# Tuning a nanobody against a DUF5817 domain-containing protein

The target is a DUF5817 domain-containing protein from a Thermoplasmatota archaeon.

Target sequence, possibly a single domain: MKQHKKYAVIVCNTCKQPKITETKQKTTKCMRCGKTLQLSKTSFVYETNTLSEAQQVIGQINASKDDHLDEFKTFLKKSR

Starting nanobody, numbered sequentially rather than by an antibody scheme: QVQLQESGGGLVQAGGSLRLSCAASGRTSILLVMGWFRQAPGKEREFVATVKLIGGSTVYADFVKGRFTLSRDNAKNMVYLQMNSLKPEDTAVYYCGASITGTDPSNEERFDYWGQGTQVTVSS

Structure prediction before any mutation:
Amino acid sequence: MKQHKKYAVIVCNTCKQPKITETKQKTTKCMRCGKTLQLSKTSFVYETNTLSEAQQVIGQINASKDDHLDEFKTFLKKSR
Amino acid sequence: QVQLQESGGGLVQAGGSLRLSCAASGRTSILLVMGWFRQAPGKEREFVATVKLIGGSTVYADFVKGRFTLSRDNAKNMVYLQMNSLKPEDTAVYYCGASITGTDPSNEERFDYWGQGTQVTVSS
Repeated sequence: MKQHKKYAVIVCNTCKQPKITETKQKTTKCMRCGKTLQLSKTSFVYETNTLSEAQQVIGQINASKDDHLDEFKTFLKKSR
Repeated sequence: QVQLQESGGGLVQAGGSLRLSCAASGRTSILLVMGWFRQAPGKEREFVATVKLIGGSTVYADFVKGRFTLSRDNAKNMVYLQMNSLKPEDTAVYYCGASITGTDPSNEERFDYWGQGTQVTVSS
């Protein structure tokens, strides 16, 4: 079944910051480092129709960042 | 750095019920999805049910047909699978799985951590 979720959480490849994007966009800009990210080339960490859920995921990732960096690196390699 | 421990398996008569539990320990704050898969002898591991730990949405395999209910207790890092109306074909080792991502939650390949499994045997 195809997932048609309104929001995704992605991670910038350069600065490793998580951000929320609407999945209808083709690109989004990382405000930390200024890079333009192509959604078709970016790995999604999470998908949801609920903005508040995406915001909570961002908060949890940021609170745990030092604890799971290696897992995110492995995930990014697998999901390219 | 995440450990999963299943419990609650056993032998039960057809039509009976069991409640499986999965306790997560370690760096559990990185987990976004938890759930259950099962494997019968000589068969591939198959999806049973998963829940997103934020938001609480669940996905069930078609064969469940309302017989199983997945629930969670985030304060205790526990998920539970209430299995009712059990049939002999439900006999399998049930595995708890956990994922650091929240995409495609029925896909076994998205799961990063696994428990050792708990045997469920349903006699006719």

All structures here are computed, and the effect of each mutation is judged from a model's rating of the predicted interface, not from measurement.

## Step 1

The binder's Lys52, in CDR2, rests on target Tyr46 and hydrogen-bonds to the backbone of target Glu47. What does Lys52Trp do?

Predicted affinity falls sharply, and the starting design remains the current lead. The model cannot place the variant reliably. A rigid indole probably cannot reproduce the way lysine lies along a ring while reaching a backbone with its tip.

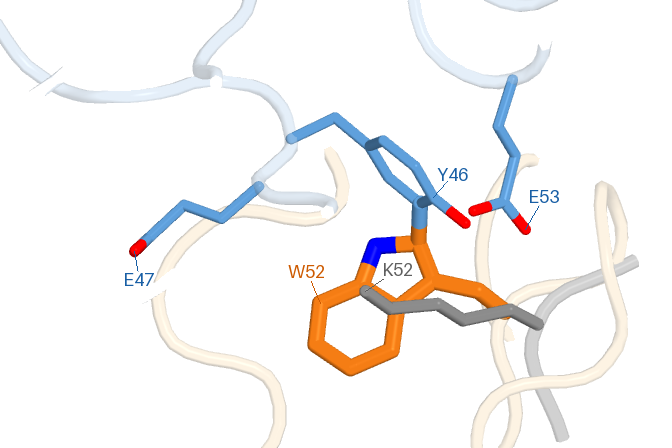
Lys52Trp near target Tyr46, Glu47 and Glu53, with the old side chain gray, the new one orange and target residues blue. Only one of the repeated predictions is pictured each time, with dashes for its possible hydrogen bonds; a bond that most other predictions lack is treated as absent in the text.

## Step 2

In CDR1, Ile30 lies against target His68 and Glu71, while the Leu31 backbone hydrogen-bonds to target Gln60. How does Ile30Trp + Leu31Asn fare?

It scores below the current lead and is dropped. Trp30 meets target Ser64, His68 and Phe72, while Asn31 only grazes Gln60. Binder Arg27 gains a salt bridge to target Glu71 and binder Arg110 reaches target Arg80, but binder Thr101 leaves target Phe75. The lost hydrogen bond and packing may outweigh the gains, though neither mutation is tested alone.

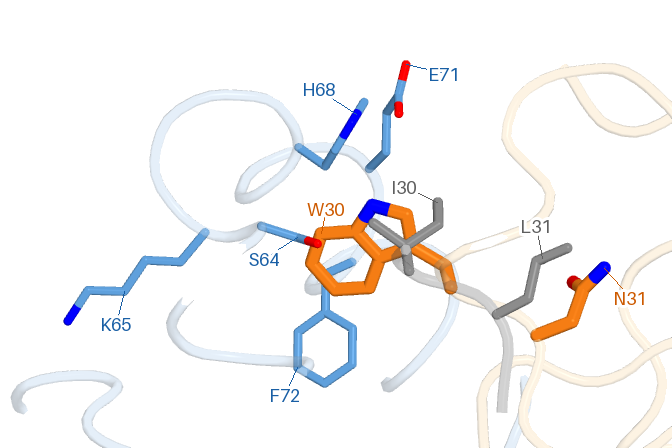
Ile30Trp + Leu31Asn with target Ser64, Lys65, His68, Glu71 and Phe72.

## Step 3

Binder Lys52 engages target Tyr46 and Glu47, whereas Arg110 in CDR3 has no steady partner. What follows from Lys52Val + Arg110Lys?

The pair scores far below the current lead and is discarded. No dependable binding mode emerges. Valine is short and has no side-chain hydrogen-bond donor, which makes position 52 the likelier cause.

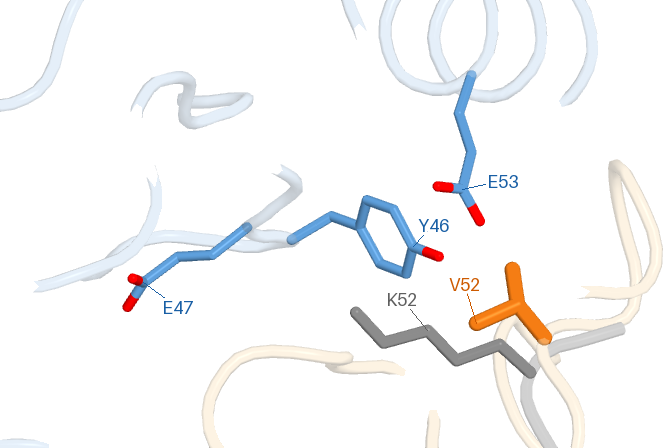
Lys52Val beside target Tyr46, Glu47 and Glu53.

## Step 4

Asp112 in CDR3 makes no lasting contact with the target. Does Asp112Ala matter?

Predicted affinity rises, and the variant becomes the current lead. Ala112 settles against target Phe75. Binder Arg27 forms a salt bridge with target Glu71, the backbone of binder Ile100 bonds to target His68, and binder Thr101 trades target Val45 for Phe72. A methyl group probably suits the aromatic surface better than a carboxylate, which is costly to strip of water.

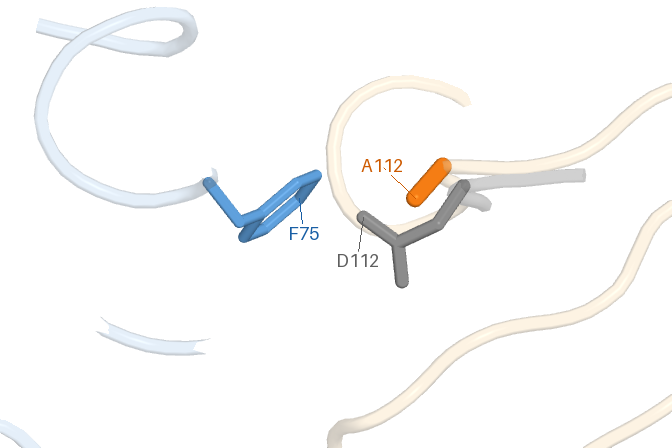
Asp112Ala beside target Phe75.

## Step 5

The backbone of binder Ser29 bonds to target Gln60, Leu32 sits on target Tyr46 and Val57, and Gly55 in CDR2 brushes target Tyr46 and Glu53. What comes of Ser29Asn + Leu32Trp + Gly55Leu?

A large fall in predicted affinity leaves the current lead in place. The model finds no convincing complex. Tryptophan or leucine may crowd the area around target Tyr46, but the three effects cannot be separated.

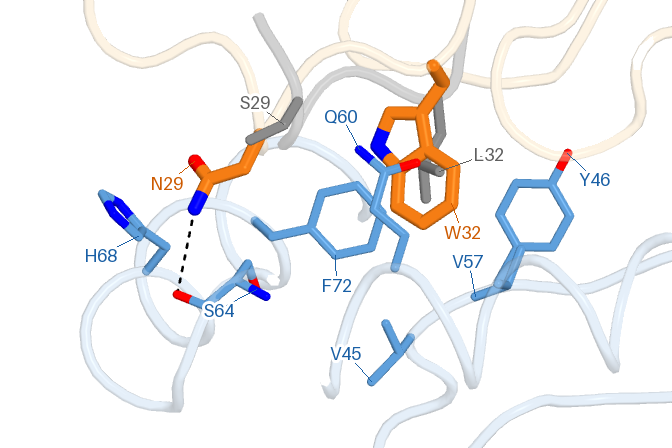
Ser29Asn + Leu32Trp with target residues including Tyr46, Val57, Gln60 and Ser64.

## Step 6

In CDR3, Thr103 lies against target Phe44, Tyr46 and Glu47, and Phe111 skims target Phe75. How does Thr103Tyr + Phe111Trp compare?

It scores far below the current lead and is not kept. Tyr103 touches target Lys2, Phe44 and Glu47 but loses Tyr46, and Trp111 still hardly reaches Phe75. Binder Asp104 gains a backbone hydrogen bond to target Glu47. Threonine may fit the target's strand more closely, although these modest shifts do not explain so large a fall.

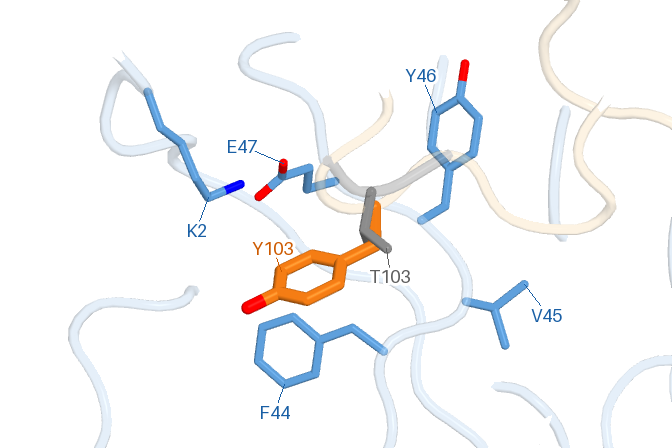
Thr103Tyr with target Lys2, Phe44, Val45, Tyr46 and Glu47.

## Step 7

Binder Leu32 contacts target Tyr46 and Val57, while Gly55 only just reaches target Tyr46 and Glu53. What does Leu32Phe + Gly55Asn do?

This pair scores above the current lead and replaces it. Phe32 keeps leucine's partners and adds target Gln60, Ile61 and His68, while Asn55 hydrogen-bonds to target Glu53. Binder Ile54 loses its packing with target Gln60, and binder Asp104 comes near the like-charged target Glu47. Fuller packing between the target's strand and helices, the new hydrogen bond, or both probably outweigh those costs.

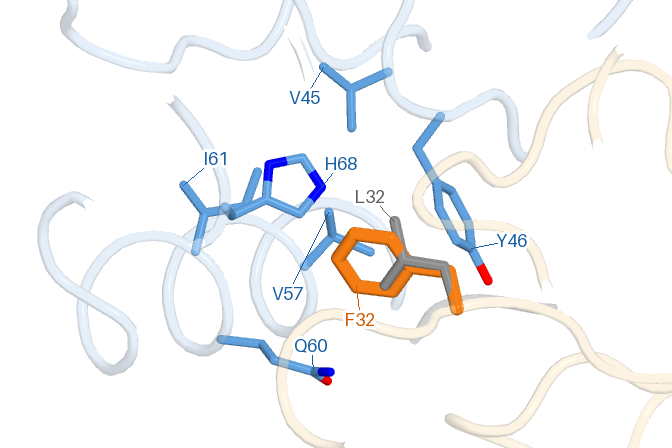
Leu32Phe among target Val45, Tyr46, Val57, Gln60, Ile61 and His68.

## Step 8

In CDR1, Arg27 leans on target Asp67 and pairs with Glu71, and the Leu31 backbone bonds to target Gln60. What is the effect of Arg27Lys + Leu31Asn?

Predicted affinity falls steeply, so neither mutation is retained. The binder's placement becomes uncertain. Lysine keeps the charge but lacks arginine's broad hydrogen-bonding group. Leu31Asn also features in the fall at step 2, so either could be responsible.

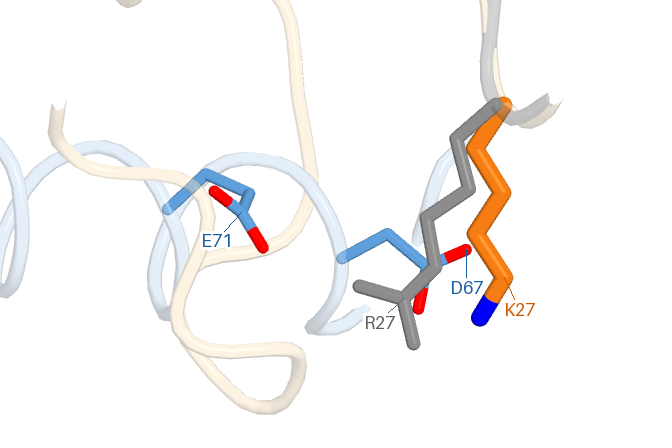
Arg27Lys, laid onto the earlier design's pose, near target Asp67 and Glu71.

## Step 9

Binder Asn55 bonds to target Glu53, Thr101 rests on target Phe72 and Phe75, and Thr103 on target Phe44, Tyr46 and Glu47. Where does Asn55Asp + Thr101Tyr + Thr103Tyr land?

It scores far below the current lead, which stands. There is no trustworthy pose to inspect. Asp55 could repel target Glu53, and the tyrosines may be too large for the spaces the threonines occupy.

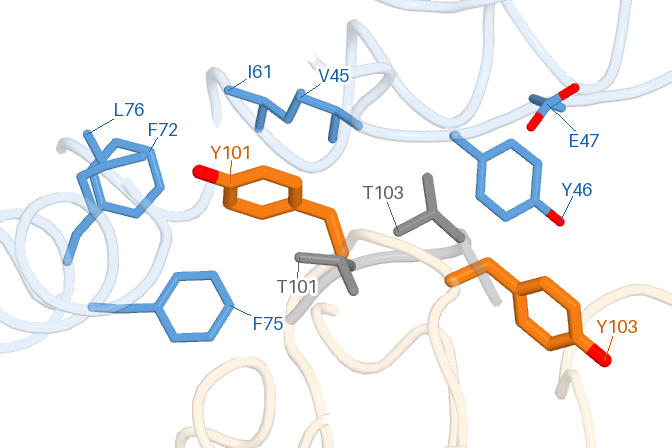
Thr101Tyr + Thr103Tyr with target residues including Tyr46, Glu47, Phe72 and Phe75.

## Step 10

Binder Lys52 now forms a salt bridge with target Glu53 as well as touching Tyr46 and Glu47. In CDR3, Gly102 bonds backbone to backbone with target Val45 and Glu47, and Phe111 grazes target Phe75. What happens with Lys52Met + Gly102Phe + Phe111Trp?

Predicted affinity falls a long way, and the set is rejected. The model settles on no clear arrangement. Methionine cannot form the salt bridge, and a bulky side chain at 102 may obstruct the backbone pairing.

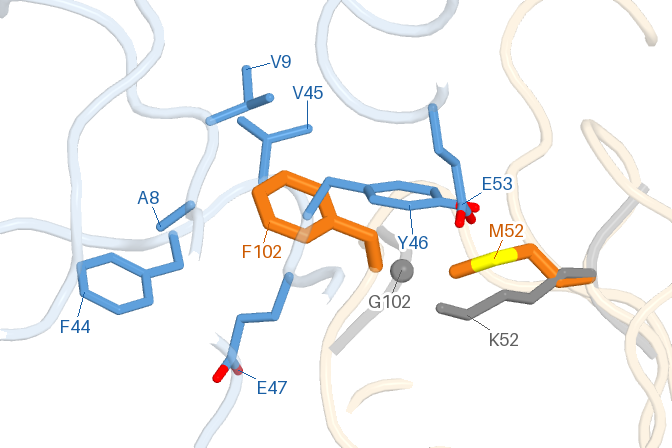
Lys52Met + Gly102Phe, overlaid on the earlier design's pose, with target residues including Val45, Tyr46, Glu47 and Glu53.

## Step 11

Binder Phe32 spans target Tyr46, Val57, Gln60, Ile61 and His68. In CDR3, Ile100 touches target Glu71 and Phe72 and bonds through its backbone to His68, while Arg110 brushes target Phe75. How does Phe32Ile + Ile100Thr + Arg110Lys perform?

The variant scores far below the current lead and is set aside. Its contacts cannot be predicted with confidence. Smaller side chains at 32 and 100 plausibly remove too much nonpolar surface.

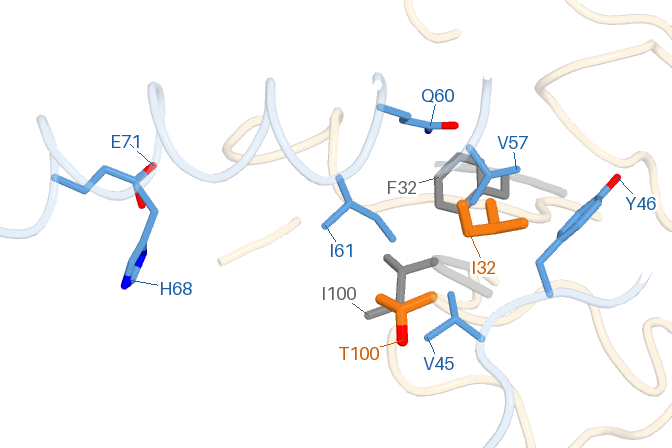
Phe32Ile + Ile100Thr with target residues including Tyr46, Val57, His68 and Glu71.

## Step 12

Binder Ser29 holds target Gln60 through its backbone, and Phe32 nestles among target residues including Tyr46, Val57 and Ile61. What does Ser29Asn + Phe32Tyr bring?

The result is a large fall in predicted affinity, and the current lead is unchanged. No reliable docking is found. Tyrosine's hydroxyl may be unwelcome in a largely nonpolar site, but Ser29Asn, also present in step 5, could contribute.

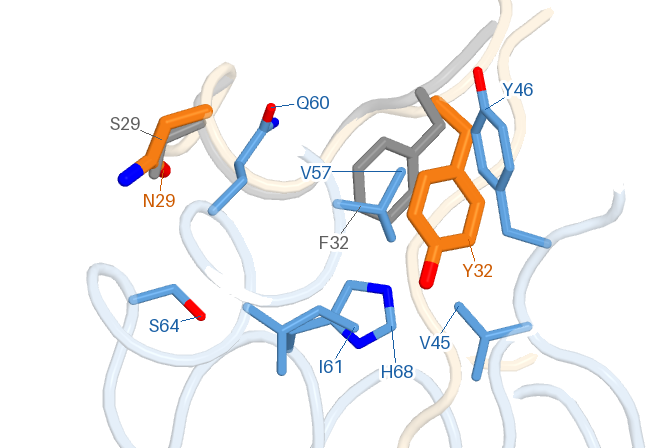
Ser29Asn + Phe32Tyr, placed on the earlier design's pose, with target residues including Tyr46, Val57, Gln60 and Ile61.

## Step 13

In CDR2, Lys52 engages target Tyr46, Glu47 and Glu53, and Asn55 also bonds to Glu53. What about Lys52His + Asn55Val?

Predicted affinity falls heavily, and both mutations are dropped. The model is unsure where this binder sits. Histidine is shorter than lysine and mostly neutral, and valine is nonpolar, so target Glu53 probably loses its partners.

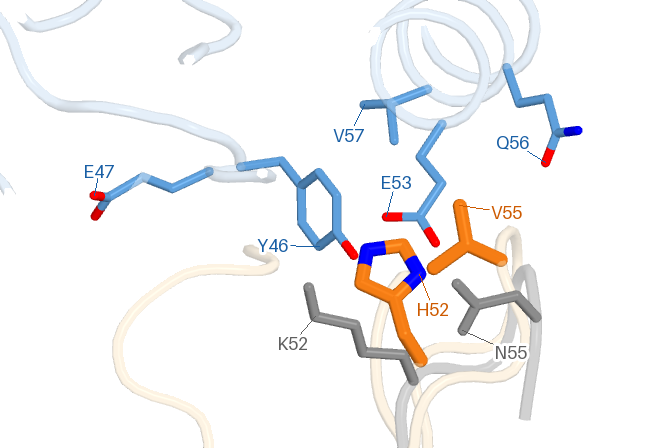
Lys52His + Asn55Val with target Tyr46, Glu47, Glu53, Gln56 and Val57.

## Step 14

The backbone of binder Ser29 bonds to target Gln60, Ile30 lies on target Asp67, His68 and Glu71, and Lys52 meets target Tyr46, Glu47 and Glu53. How does Ser29Tyr + Ile30Leu + Lys52Arg fare?

Predicted affinity rises, making this the current lead. Tyr29 keeps the backbone bond, lies against target Ser64 and Asp67, and hydrogen-bonds to Asp67. Leu30 keeps isoleucine's partners. Arg52 preserves lysine's contacts and adds a hydrogen bond to target Tyr46, though it nears the positive target Lys5. Binder Tyr113 loses its bond to target Glu71. The added contacts at 29 and 52 may explain the gain, but no single mutation can be credited.

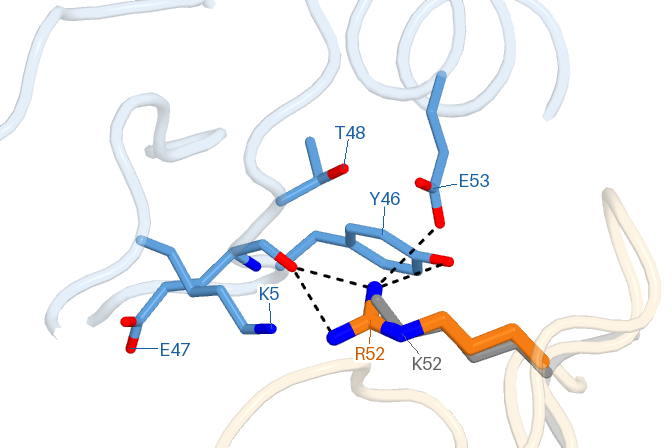
Lys52Arg with target Lys5, Tyr46, Glu47, Thr48 and Glu53.

## Step 15

Along the target's helical surface, binder Leu30 touches Asp67, His68 and Glu71, binder Ile100 meets His68, Glu71 and Phe72, and binder Thr101 rests on Phe72 and Phe75. What follows from Leu30Tyr + Ile100Ala + Thr101Ile?

The combination scores far below the current lead and goes no further. It yields no credible pose. Alanine may leave a gap while the larger residues at 30 and 101 crowd their neighbors.

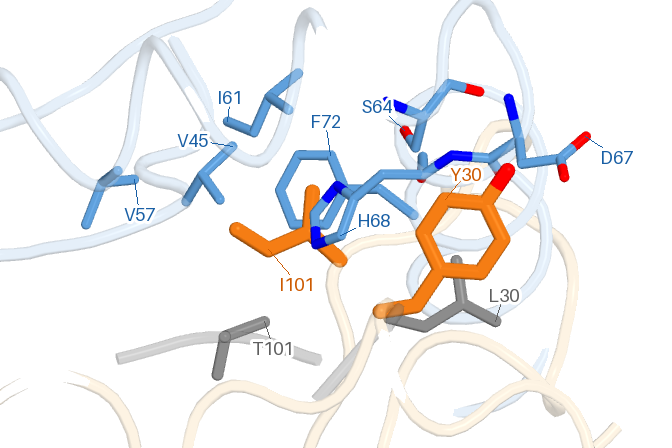
Leu30Tyr + Thr101Ile, superposed on the earlier design's pose, with target residues including Asp67, His68 and Phe72.

## Step 16

Binder Leu30 sits against target Asp67, His68 and Glu71. What does Leu30Glu do by itself?

Predicted affinity falls sharply, so leucine stays. Glu30 still touches target His68 and gains a backbone hydrogen bond to it, but its charge lies close to target Glu71. Binder Tyr29 also loses its packing against target Asp67. Repulsion from this acidic patch is the likely cause.

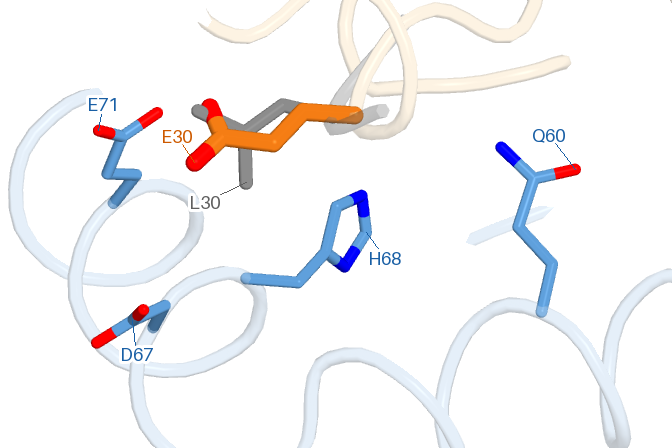
Leu30Glu with target Gln60, Asp67, His68 and Glu71.

## Step 17

Binder Arg52 bonds to target Tyr46, Glu47 and Glu53. In CDR3, Arg110 skims target Phe75 and Ala112 rests on it. What comes of Arg52Leu + Arg110Tyr + Ala112Gln?

The current lead holds, as this variant scores far below it. The predicted complex is too uncertain to read. Leucine cannot make arginine's polar contacts, and glutamine may fit poorly against target Phe75, though the individual effects are unknown.

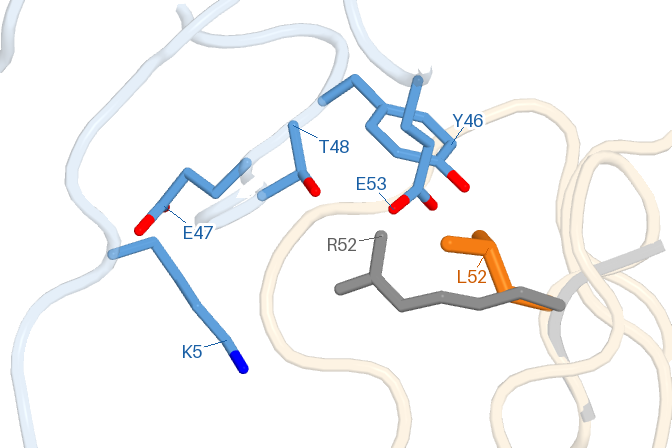
Arg52Leu, laid onto the earlier design's pose, with target Lys5, Tyr46, Glu47, Thr48 and Glu53.

## What this target wants from a binder

The best design overall comes from step 14 and scores far above the start, with a confidently predicted interface. It carries Ser29Tyr + Ile30Leu + Leu32Phe + Lys52Arg + Gly55Asn + Asp112Ala.

Final sequence: QVQLQESGGGLVQAGGSLRLSCAASGRTYLLFVMGWFRQAPGKEREFVATVRLINGSTVYADFVKGRFTLSRDNAKNMVYLQMNSLKPEDTAVYYCGASITGTDPSNEERFAYWGQGTQVTVSS

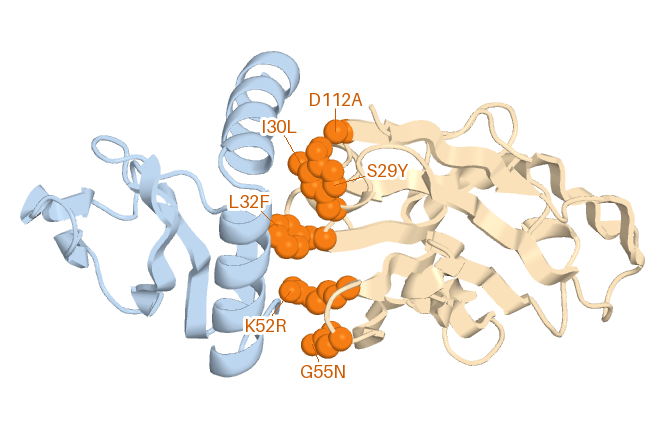
The whole final complex, with the target pale blue, the binder pale orange and side chains that differ from the start as orange spheres.

In CDR1, the predictions favor phenylalanine at 32, between target Tyr46 and the helical residues Val57, Ile61 and His68. They favor an aliphatic residue at 30, with binder Arg27 and Tyr29 supplying polar partners for the target's acidic Asp67 and Glu71 patch. The backbone at binder positions 29 and 31 holds target Gln60.

In CDR2, they favor a long, positive side chain at 52, reaching target Tyr46, Glu47 and Glu53. Every variant without lysine or arginine there scores far lower. Binder Ile54 covers target Gln56 and Val57, and a neutral hydrogen-bond donor at 55 suits target Glu53.

In CDR3, they favor compact residues. Gly102 pairs with the target's strand, flanked by Thr101 and Thr103, while Ile100 meets target Phe72 and Ala112 meets target Phe75. Only the gain from Ala112 is isolated by a single mutation.

The predictions argue most directly against negative charge at binder positions 30 and 112 and tryptophan at 52. With less certainty, because the mutations come in groups, they also disfavor aromatics at 30 or 101 to 103, asparagine at 29 or 31, and tryptophan, tyrosine or isoleucine at 32.